# Substitutions in a minibinder against a DUF5655 domain-containing protein

The binder covered a largely helical surface on a DUF5655 domain-containing protein from Bacillaceae. A hydrophobic patch of tryptophan, phenylalanine and leucines lay there, bordered by arginine and lysine in one area and by glutamates and glutamines in another. All structures and binding outcomes described here were computed, and none was measured experimentally.

Target sequence: MNEIFSQYRFKPTKETTKATEYEHIISRDIIYTQNTKGINIVLHPDTAESLRLVQKSGGPVHSTALSAYPKRLNGGKTPIHYGYSFKFQSEEELDQFLKWLDDLFCCR

Starting binder, 71 residues: HHHMTEKEKEKEREKIIAMMIQAAKDAIEALEDLRQLRRQGASEDDQRIAFFLALYYLDSLASLAERLKQL

Modelled complex:
């Protein structure tokens, strides 16, 4: 898992029981993986919006583990960190997504 | 080396075809977005993002097609 991320210049910067935080070494953008079943990426809400990916996501996810991301209410009184979740069916699919993301992060 | 049965191969083919259909739909949508952005005179950055998103889905489709050919 970390090997694919480092290939596309994502460095792990924080690991919790719920998620791993990665930072792109050039753009300093932060992404997450959640420790759930399957292969996934969580994107910053601003990133997902600017890349036109919100409607392609599995929807917003809220977690205290997404500590670098903004907070938003999720049905309760206390805002919780959130991002947009993307799931992948294989490491090949993840590889293609990270390659694309790396290219965009490097050119903006 | 684990060899797949014909039943397992057929199940994998159907999965790949479904993923290809979704990638094609996503590529079409990204291209339609690009056309709309161009008509509206949107910024070069907005147009570039829509175009590269279309390329991402087209690359995904091509990769899936290659996997399918090998089953």
């Amino acid at each position: 898992m970390n090997e694919i991320f480092s290939q596309y210049r994502f460095k792990p910067t924080k690991e919790t029981t719920k998620a791993t935080e990665y930072e792109h070494i050039i753009s300093r953008d932060i992404i997450y993986t959640q420790n759930t079943k399957g292969i996934n990426i969580v994107l910053h809400p601003d990133t997902a919006e600017s890349l036109r990916l919100v409607q392609k996501s599995g929807g917003p996810v809220h977690s205290t583990a997404l500590s670098a991301y903004p907070k938003r209410l999720n049905g309760g009184k206390t805002p919780i960190h959130y991002g947009y979740s993307f799931k992948f069916q294989s490491e090949e699919e993840l590889d293609q997504f990270l390659k694309w993301l790396d290219d965009l992060f490097c050119c903006r | 080396h684990h060899h797949m049965t014909e039943k397992e191969k057929e199940k994998e083919r159907e999965k790949i075809i479904a993923m290809m259909i979704q990638a094609a739909k996503d590529a079409i949508e990204a291209l339609e977005d690009l056309r709309q952005l161009r008509r509206q005179g949107a910024s070069e950055d907005d147009q570039r993002i829509a175009f590269f998103l279309a390329l991402y889905y087209l690359d995904s489709l091509a990769s899936l097609a290659e996997r399918l050919k090998q089953l």

The binder's second helix laid I49, F52, L53 and Y56 across the hydrophobic patch, while its first helix paired D26, E29 and D33 with the target's K56 and R52.

## The hydrophobic patch and its borders

M19Y+D59H was predicted to bind worse than the starting design. Binder M19, on the first helix, had rested against target Q89, while D59, on the second, only grazed Q96. The variant could not be placed reliably on the target, so the effect of either new ring was unknown.

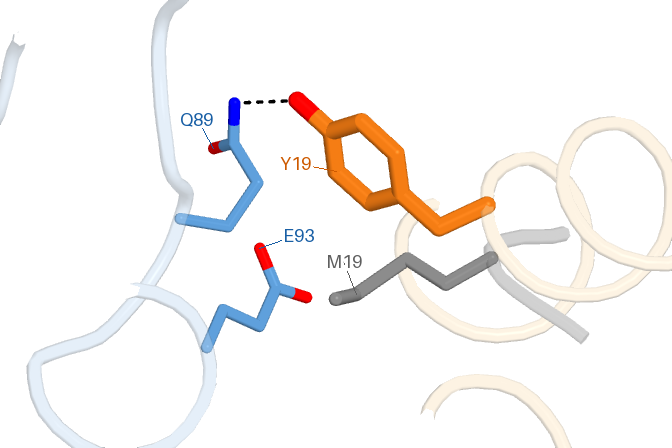
M19Y beside target Q89 and E93, with the old side chain in gray, the new one in orange and target residues in blue. Each close-up shows one of several predicted models, with close polar atoms joined by dashes; the description keeps to bonds found in a majority of the models.

With F52I+R67H, predicted binding fell below that of the start. Binder F52 had touched target L104 and made a backbone hydrogen bond to W100, whereas R67 scarcely reached E92. No dependable complex emerged. Branched isoleucine may have fitted poorly beside W100, although the substitutions were not separated.

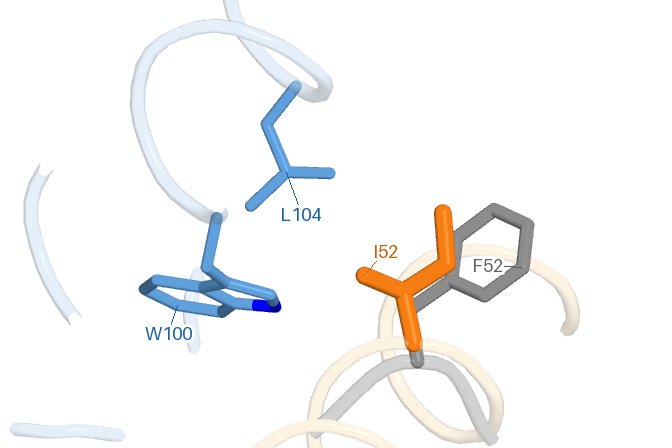
F52I beside target W100 and L104.

The design carrying D26N+Y57E was predicted to bind worse. Binder D26 had formed a salt bridge with target K56, and Y57 had brushed target L53 and K56. Neutral asparagine cannot keep such a bridge, a plausible cost, but the new contacts were uncertain.

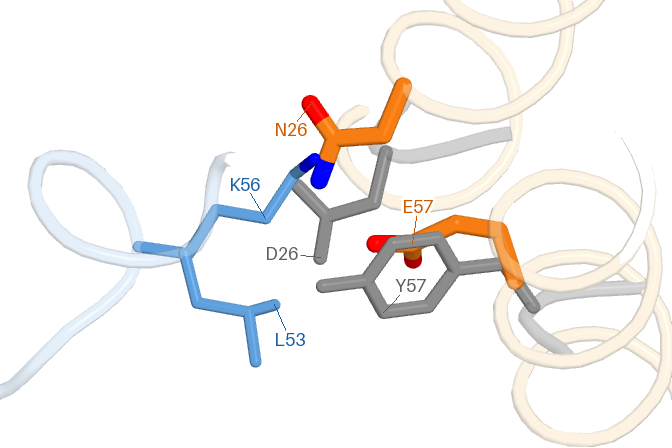
D26N+Y57E near target L53 and K56.

Y56A was predicted to bind far worse. The binder's tyrosine had lain against target Q96, F97 and W100, and without it no clear binding position was found. Alanine's methyl group probably left this aromatic surface uncovered.

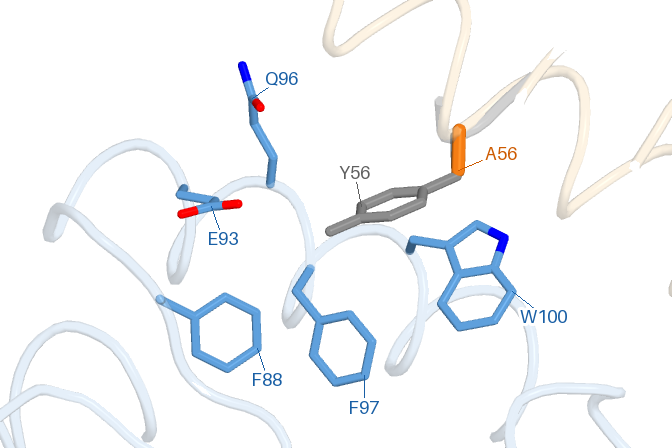
Y56A, overlaid on the earlier design's pose, with target F88, E93, Q96, F97 and W100.

M19A left predicted binding about the same. Alanine gave up methionine's contact with target Q89 and made no lasting one of its own, suggesting that this packing contributed little. The starting sequence remained the best design so far.

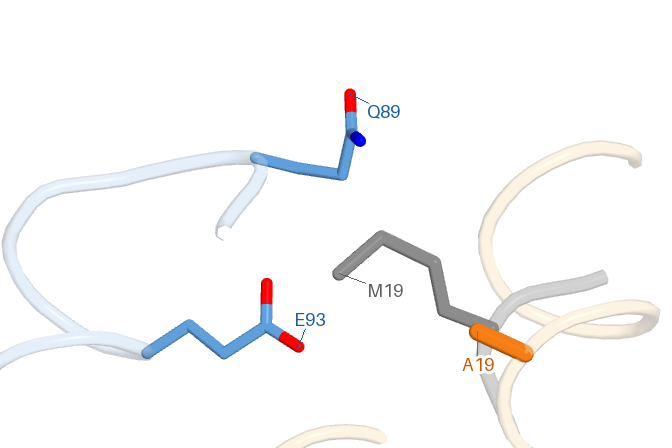
M19A near target Q89 and E93.

Together, I49V+Y57L+S60T gave worse predicted binding. Binder I49 had sat against target L51 and R52, while Y57 and S60 made only glancing contacts, the latter with Q96. The shorter valine may have lost packing, but no trustworthy structure was available to distinguish the substitutions.

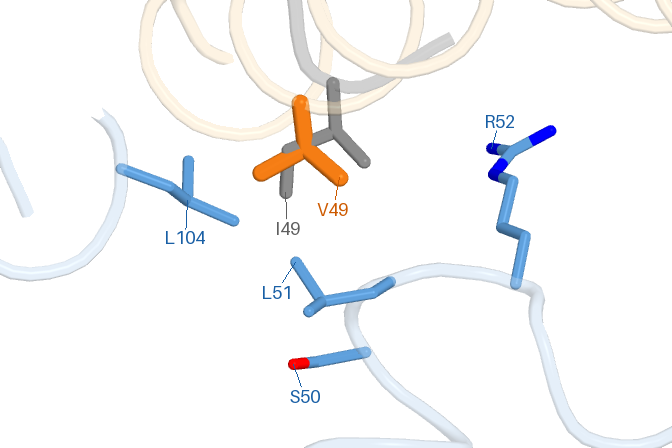
I49V with target S50, L51, R52 and L104.

M19R+S60M was predicted to bind better and became the best design so far. Binder R19 kept the contact with target Q89 and added a salt bridge to E93, while M60, like the serine before it, only skimmed Q96. A positive charge facing this acidic border offered a reasonable explanation, though arginine was not tested alone.

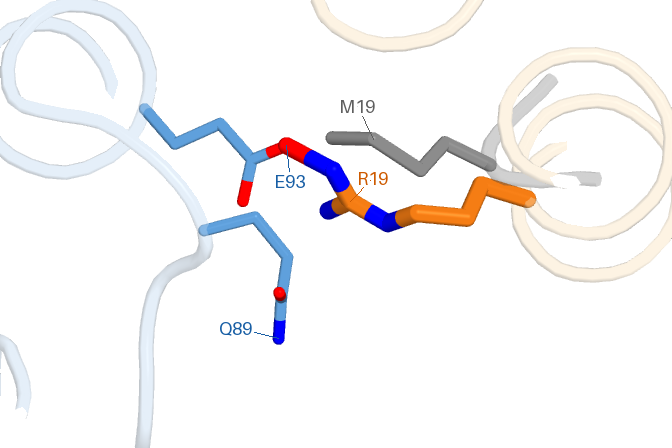
M19R with target Q89 and E93.

On that new background, R19N+L53M was predicted to bind far worse. Asparagine lacked the reach and charge with which R19 had engaged target E93. Methionine, meanwhile, replaced a binder leucine nestled against target R52 and W100. The complex was too uncertain to apportion the loss.

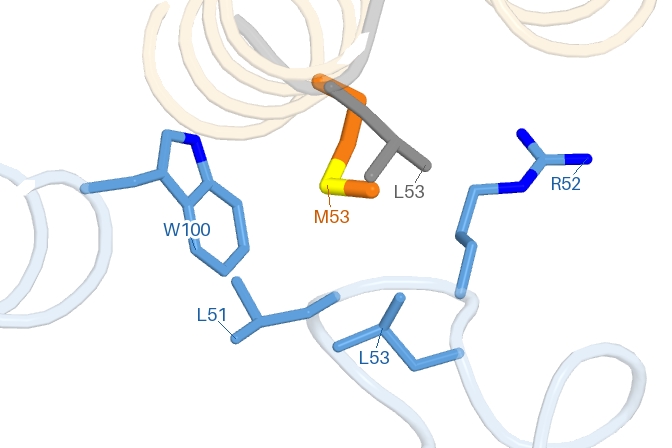
Binder L53M among target L51, R52, L53 and W100.

Predicted binding was far worse with I49Q+Y57K, and the binder's placement was unresolved. Glutamine put a polar group where I49 had met target L51 and R52, and lysine put a positive charge near target K56. Either could have been unfavorable.

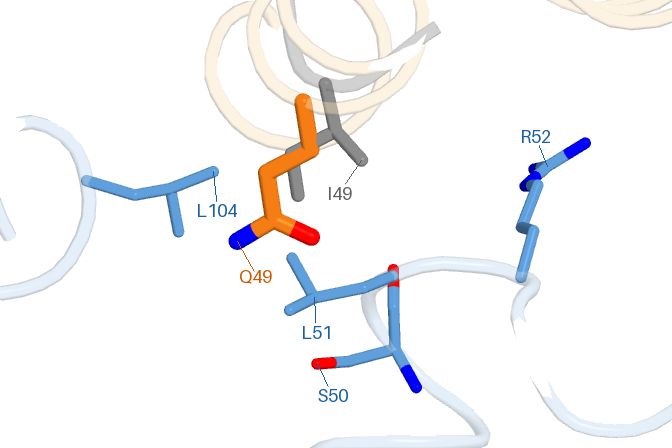
I49Q beside target S50, L51, R52 and L104.

Y56V was predicted to bind far worse than the best design so far, with no reliable complex. Valine is hydrophobic but short, and probably could not span target F97 and W100 as the tyrosine ring had.

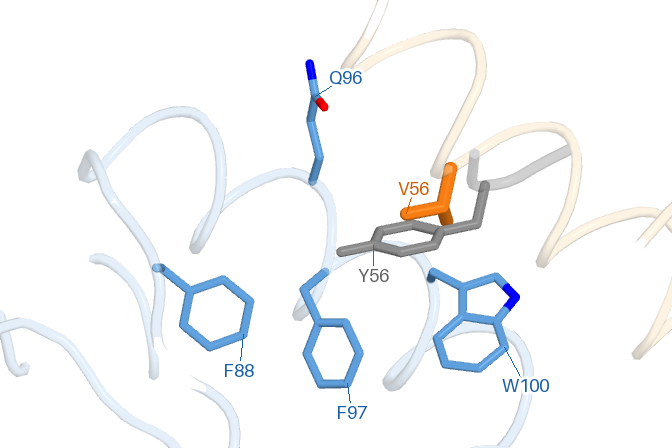
Y56V with target F88, Q96, F97 and W100.

For F52N+L53M+D59Q, the prediction was far worse binding. Binder F52 and L53 had covered target L104, W100 and R52, with D59 at the fringe near Q96. Polar asparagine seemed ill suited to the hydrophobic patch, but the new contacts could not be established and its share was unknown.

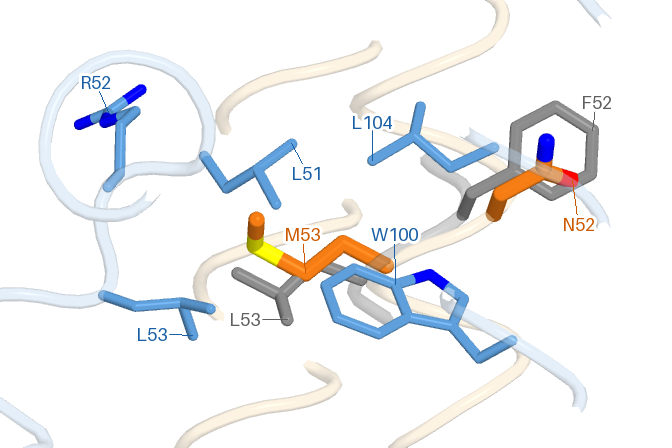
Binder F52N+L53M near target L51, R52, L53, W100 and L104.

## Along the target helix from E92 to L104

M60I made little difference to predicted binding and was not kept. Isoleucine pressed against target Q96, which methionine had only grazed, yet the closer contact brought no evident benefit.

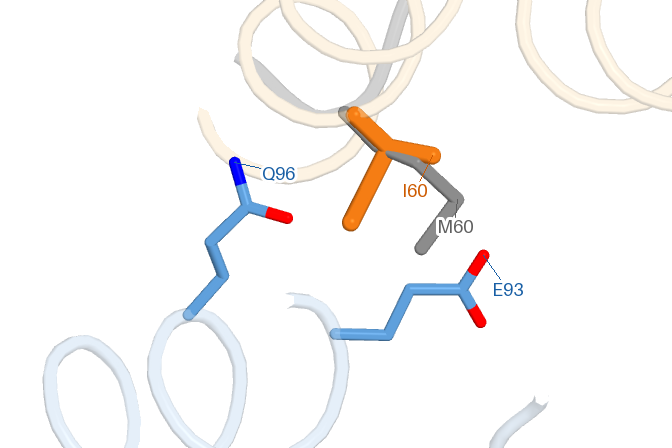
M60I beside target E93 and Q96.

S63L was predicted to bind far better and was carried forward. Serine's hydrogen bond to target Q96 gave way to leucine packing against E92, E93 and Q96. Binder M60 also settled against E93, while Y56 lost its packing with Q96. Glutamate and glutamine have hydrocarbon stems beneath their polar tips, and leucine probably covered these while also favoring the binder's helix.

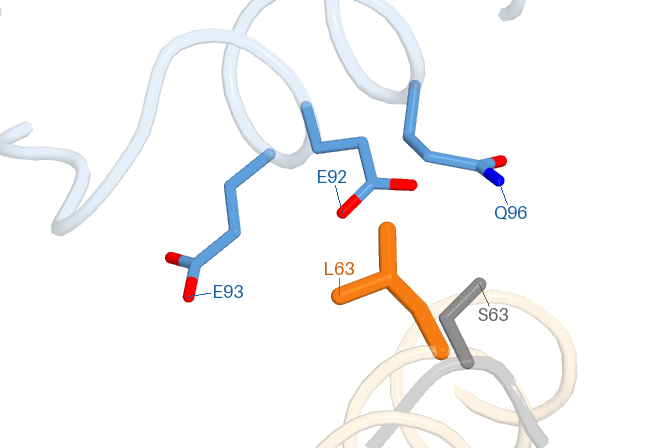
S63L with target E92, E93 and Q96.

Y56H+L63N made predicted binding far worse. Binder H56 still met target F97 and W100, but N63 reached only E92 and Q96, and M60 also lost E93. Both the smaller, more polar ring and the reduced packing around E93 could have contributed.

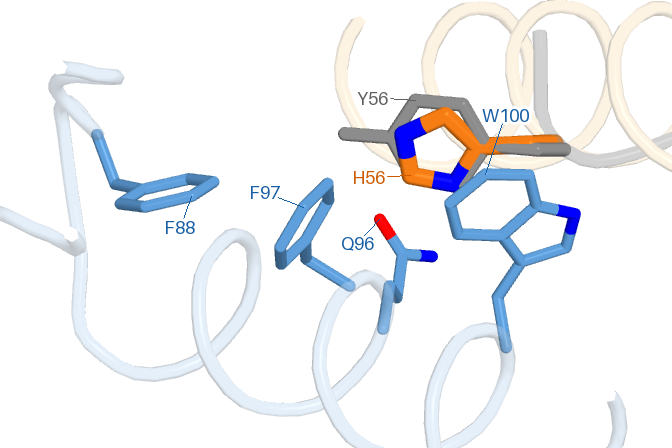
Y56H among target F88, Q96, F97 and W100.

The design with L53Y+Y56R was predicted to bind far worse and had no well-defined placement. Binder L53 and Y56 had both leaned on target W100, with Y56 also covering F97. Tyrosine at 53 may have crowded the site, and arginine at 56 may have been costly to bury.

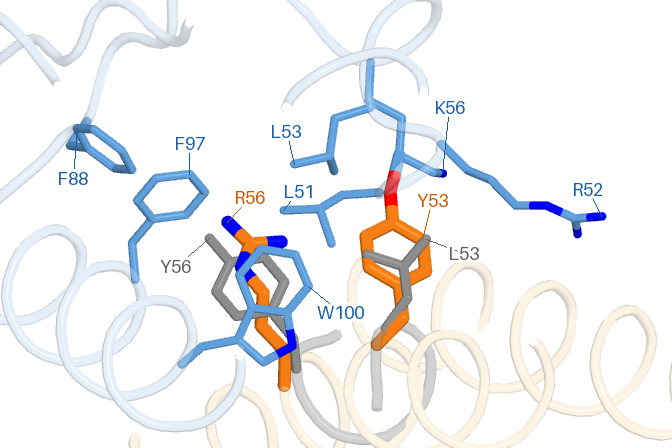
Binder L53Y+Y56R with target L51, R52, L53, K56, F88, F97 and W100.

D45E+F52M+D59G was predicted to bind better, and all three substitutions were retained. Binder M52 preserved the backbone hydrogen bond to target W100 and the contact with L104, and added packing against W100. Position 45 still had no stable contact, and position 59 still only brushed Q96. Flexible methionine may have fitted the tryptophan more closely, but its effect was not isolated.

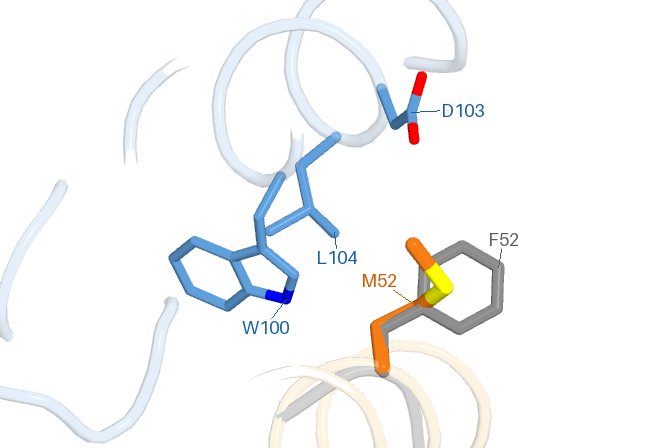
F52M beside target W100, D103 and L104.

With Y56I+Y57D, the binder was predicted to bind far worse. I56 touched target Q96 and W100 but lost F97. D57 gained a salt bridge to target K56, while binder E29 and D33 lost theirs to K56 and R52, and D26 stopped packing against K56. New contacts from binder L53 to R52 and from M60 to Q96 apparently did not compensate.

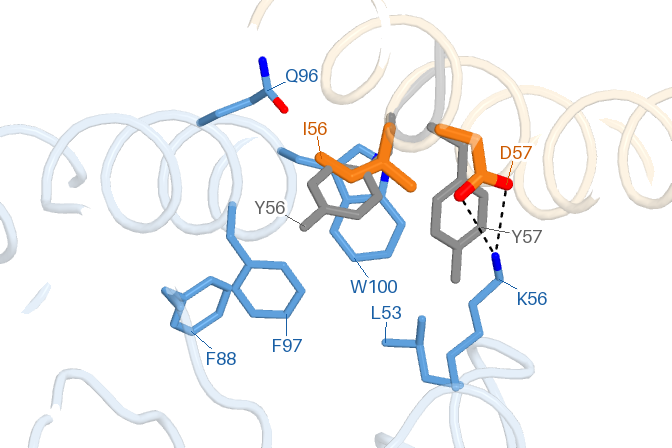
Y56I+Y57D near target L53, K56, F88, Q96, F97 and W100.

R19Y+L63N led to far worse predicted binding. Binder Y19 hydrogen-bonded to target Q89 but lacked the salt bridge to E93. N63 hydrogen-bonded to E92 and Q96 but packed only against Q96. Binder M60 also lost E93, and R67 lost a hydrogen bond to target S90. The new hydrogen bonds seemed a poor exchange for packing and charge pairing.

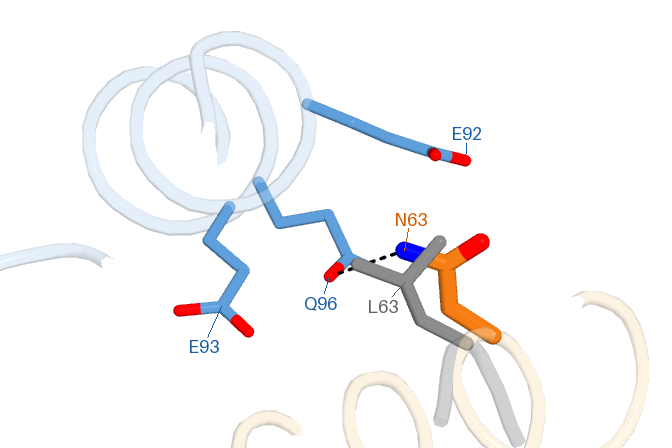
L63N with target E92, E93 and Q96.

M60S, which restored the starting serine, was predicted to bind worse. Position 60 lost its packing against target E93, binder L63 lost Q96, and R67 lost its links to S90 and E93. Binder L53 and Y56 gained contacts with R52 and Q96, respectively. In this background, methionine probably helped seat that end of the helix.

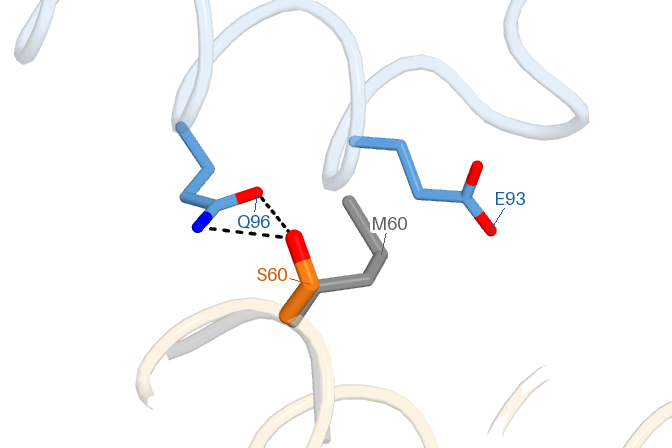
M60S beside target E93 and Q96.

## The interface as a whole

The best design overall carried M19R+D45E+F52M+D59G+S60M+S63L. It was predicted to bind far better than the start, with a confidently modelled interface.

Final sequence: HHHMTEKEKEKEREKIIARMIQAAKDAIEALEDLRQLRRQGASEEDQRIAFMLALYYLGMLALLAERLKQL

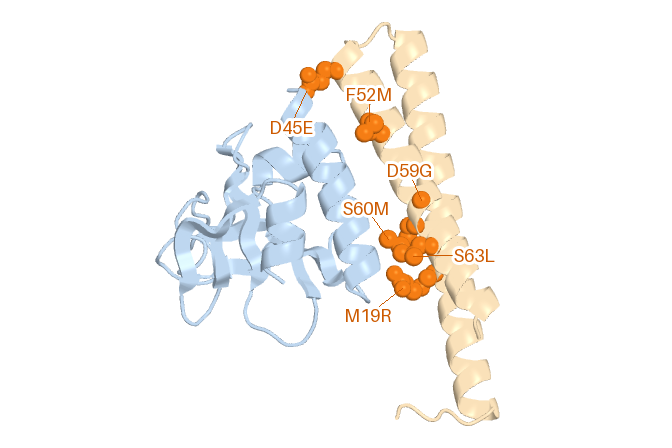
The whole final complex, with the target in pale blue, the binder in pale orange and side chains that differ from the start as orange spheres.

The predictions favored hydrophobic coverage of the patch around target W100, supplied by binder I49, M52, L53 and Y56. The evidence was firmest for tyrosine at 56, where alanine or valine alone caused a large predicted loss. At the acidic border, they favored leucine over serine at 63, the clearest gain from a single substitution, and a sizeable nonpolar side chain at 60.

Around this core, the favored design matched charges: binder R19 and R67 faced target E93, while D26, E29 and D33 faced K56 and R52. The predictions argued against shrinking Y56 or returning serine to 60. Designs with polar residues at 49 or 52, asparagine at 63, or replacements for L53 or Y57 also fared worse, although those substitutions were seen only in combinations.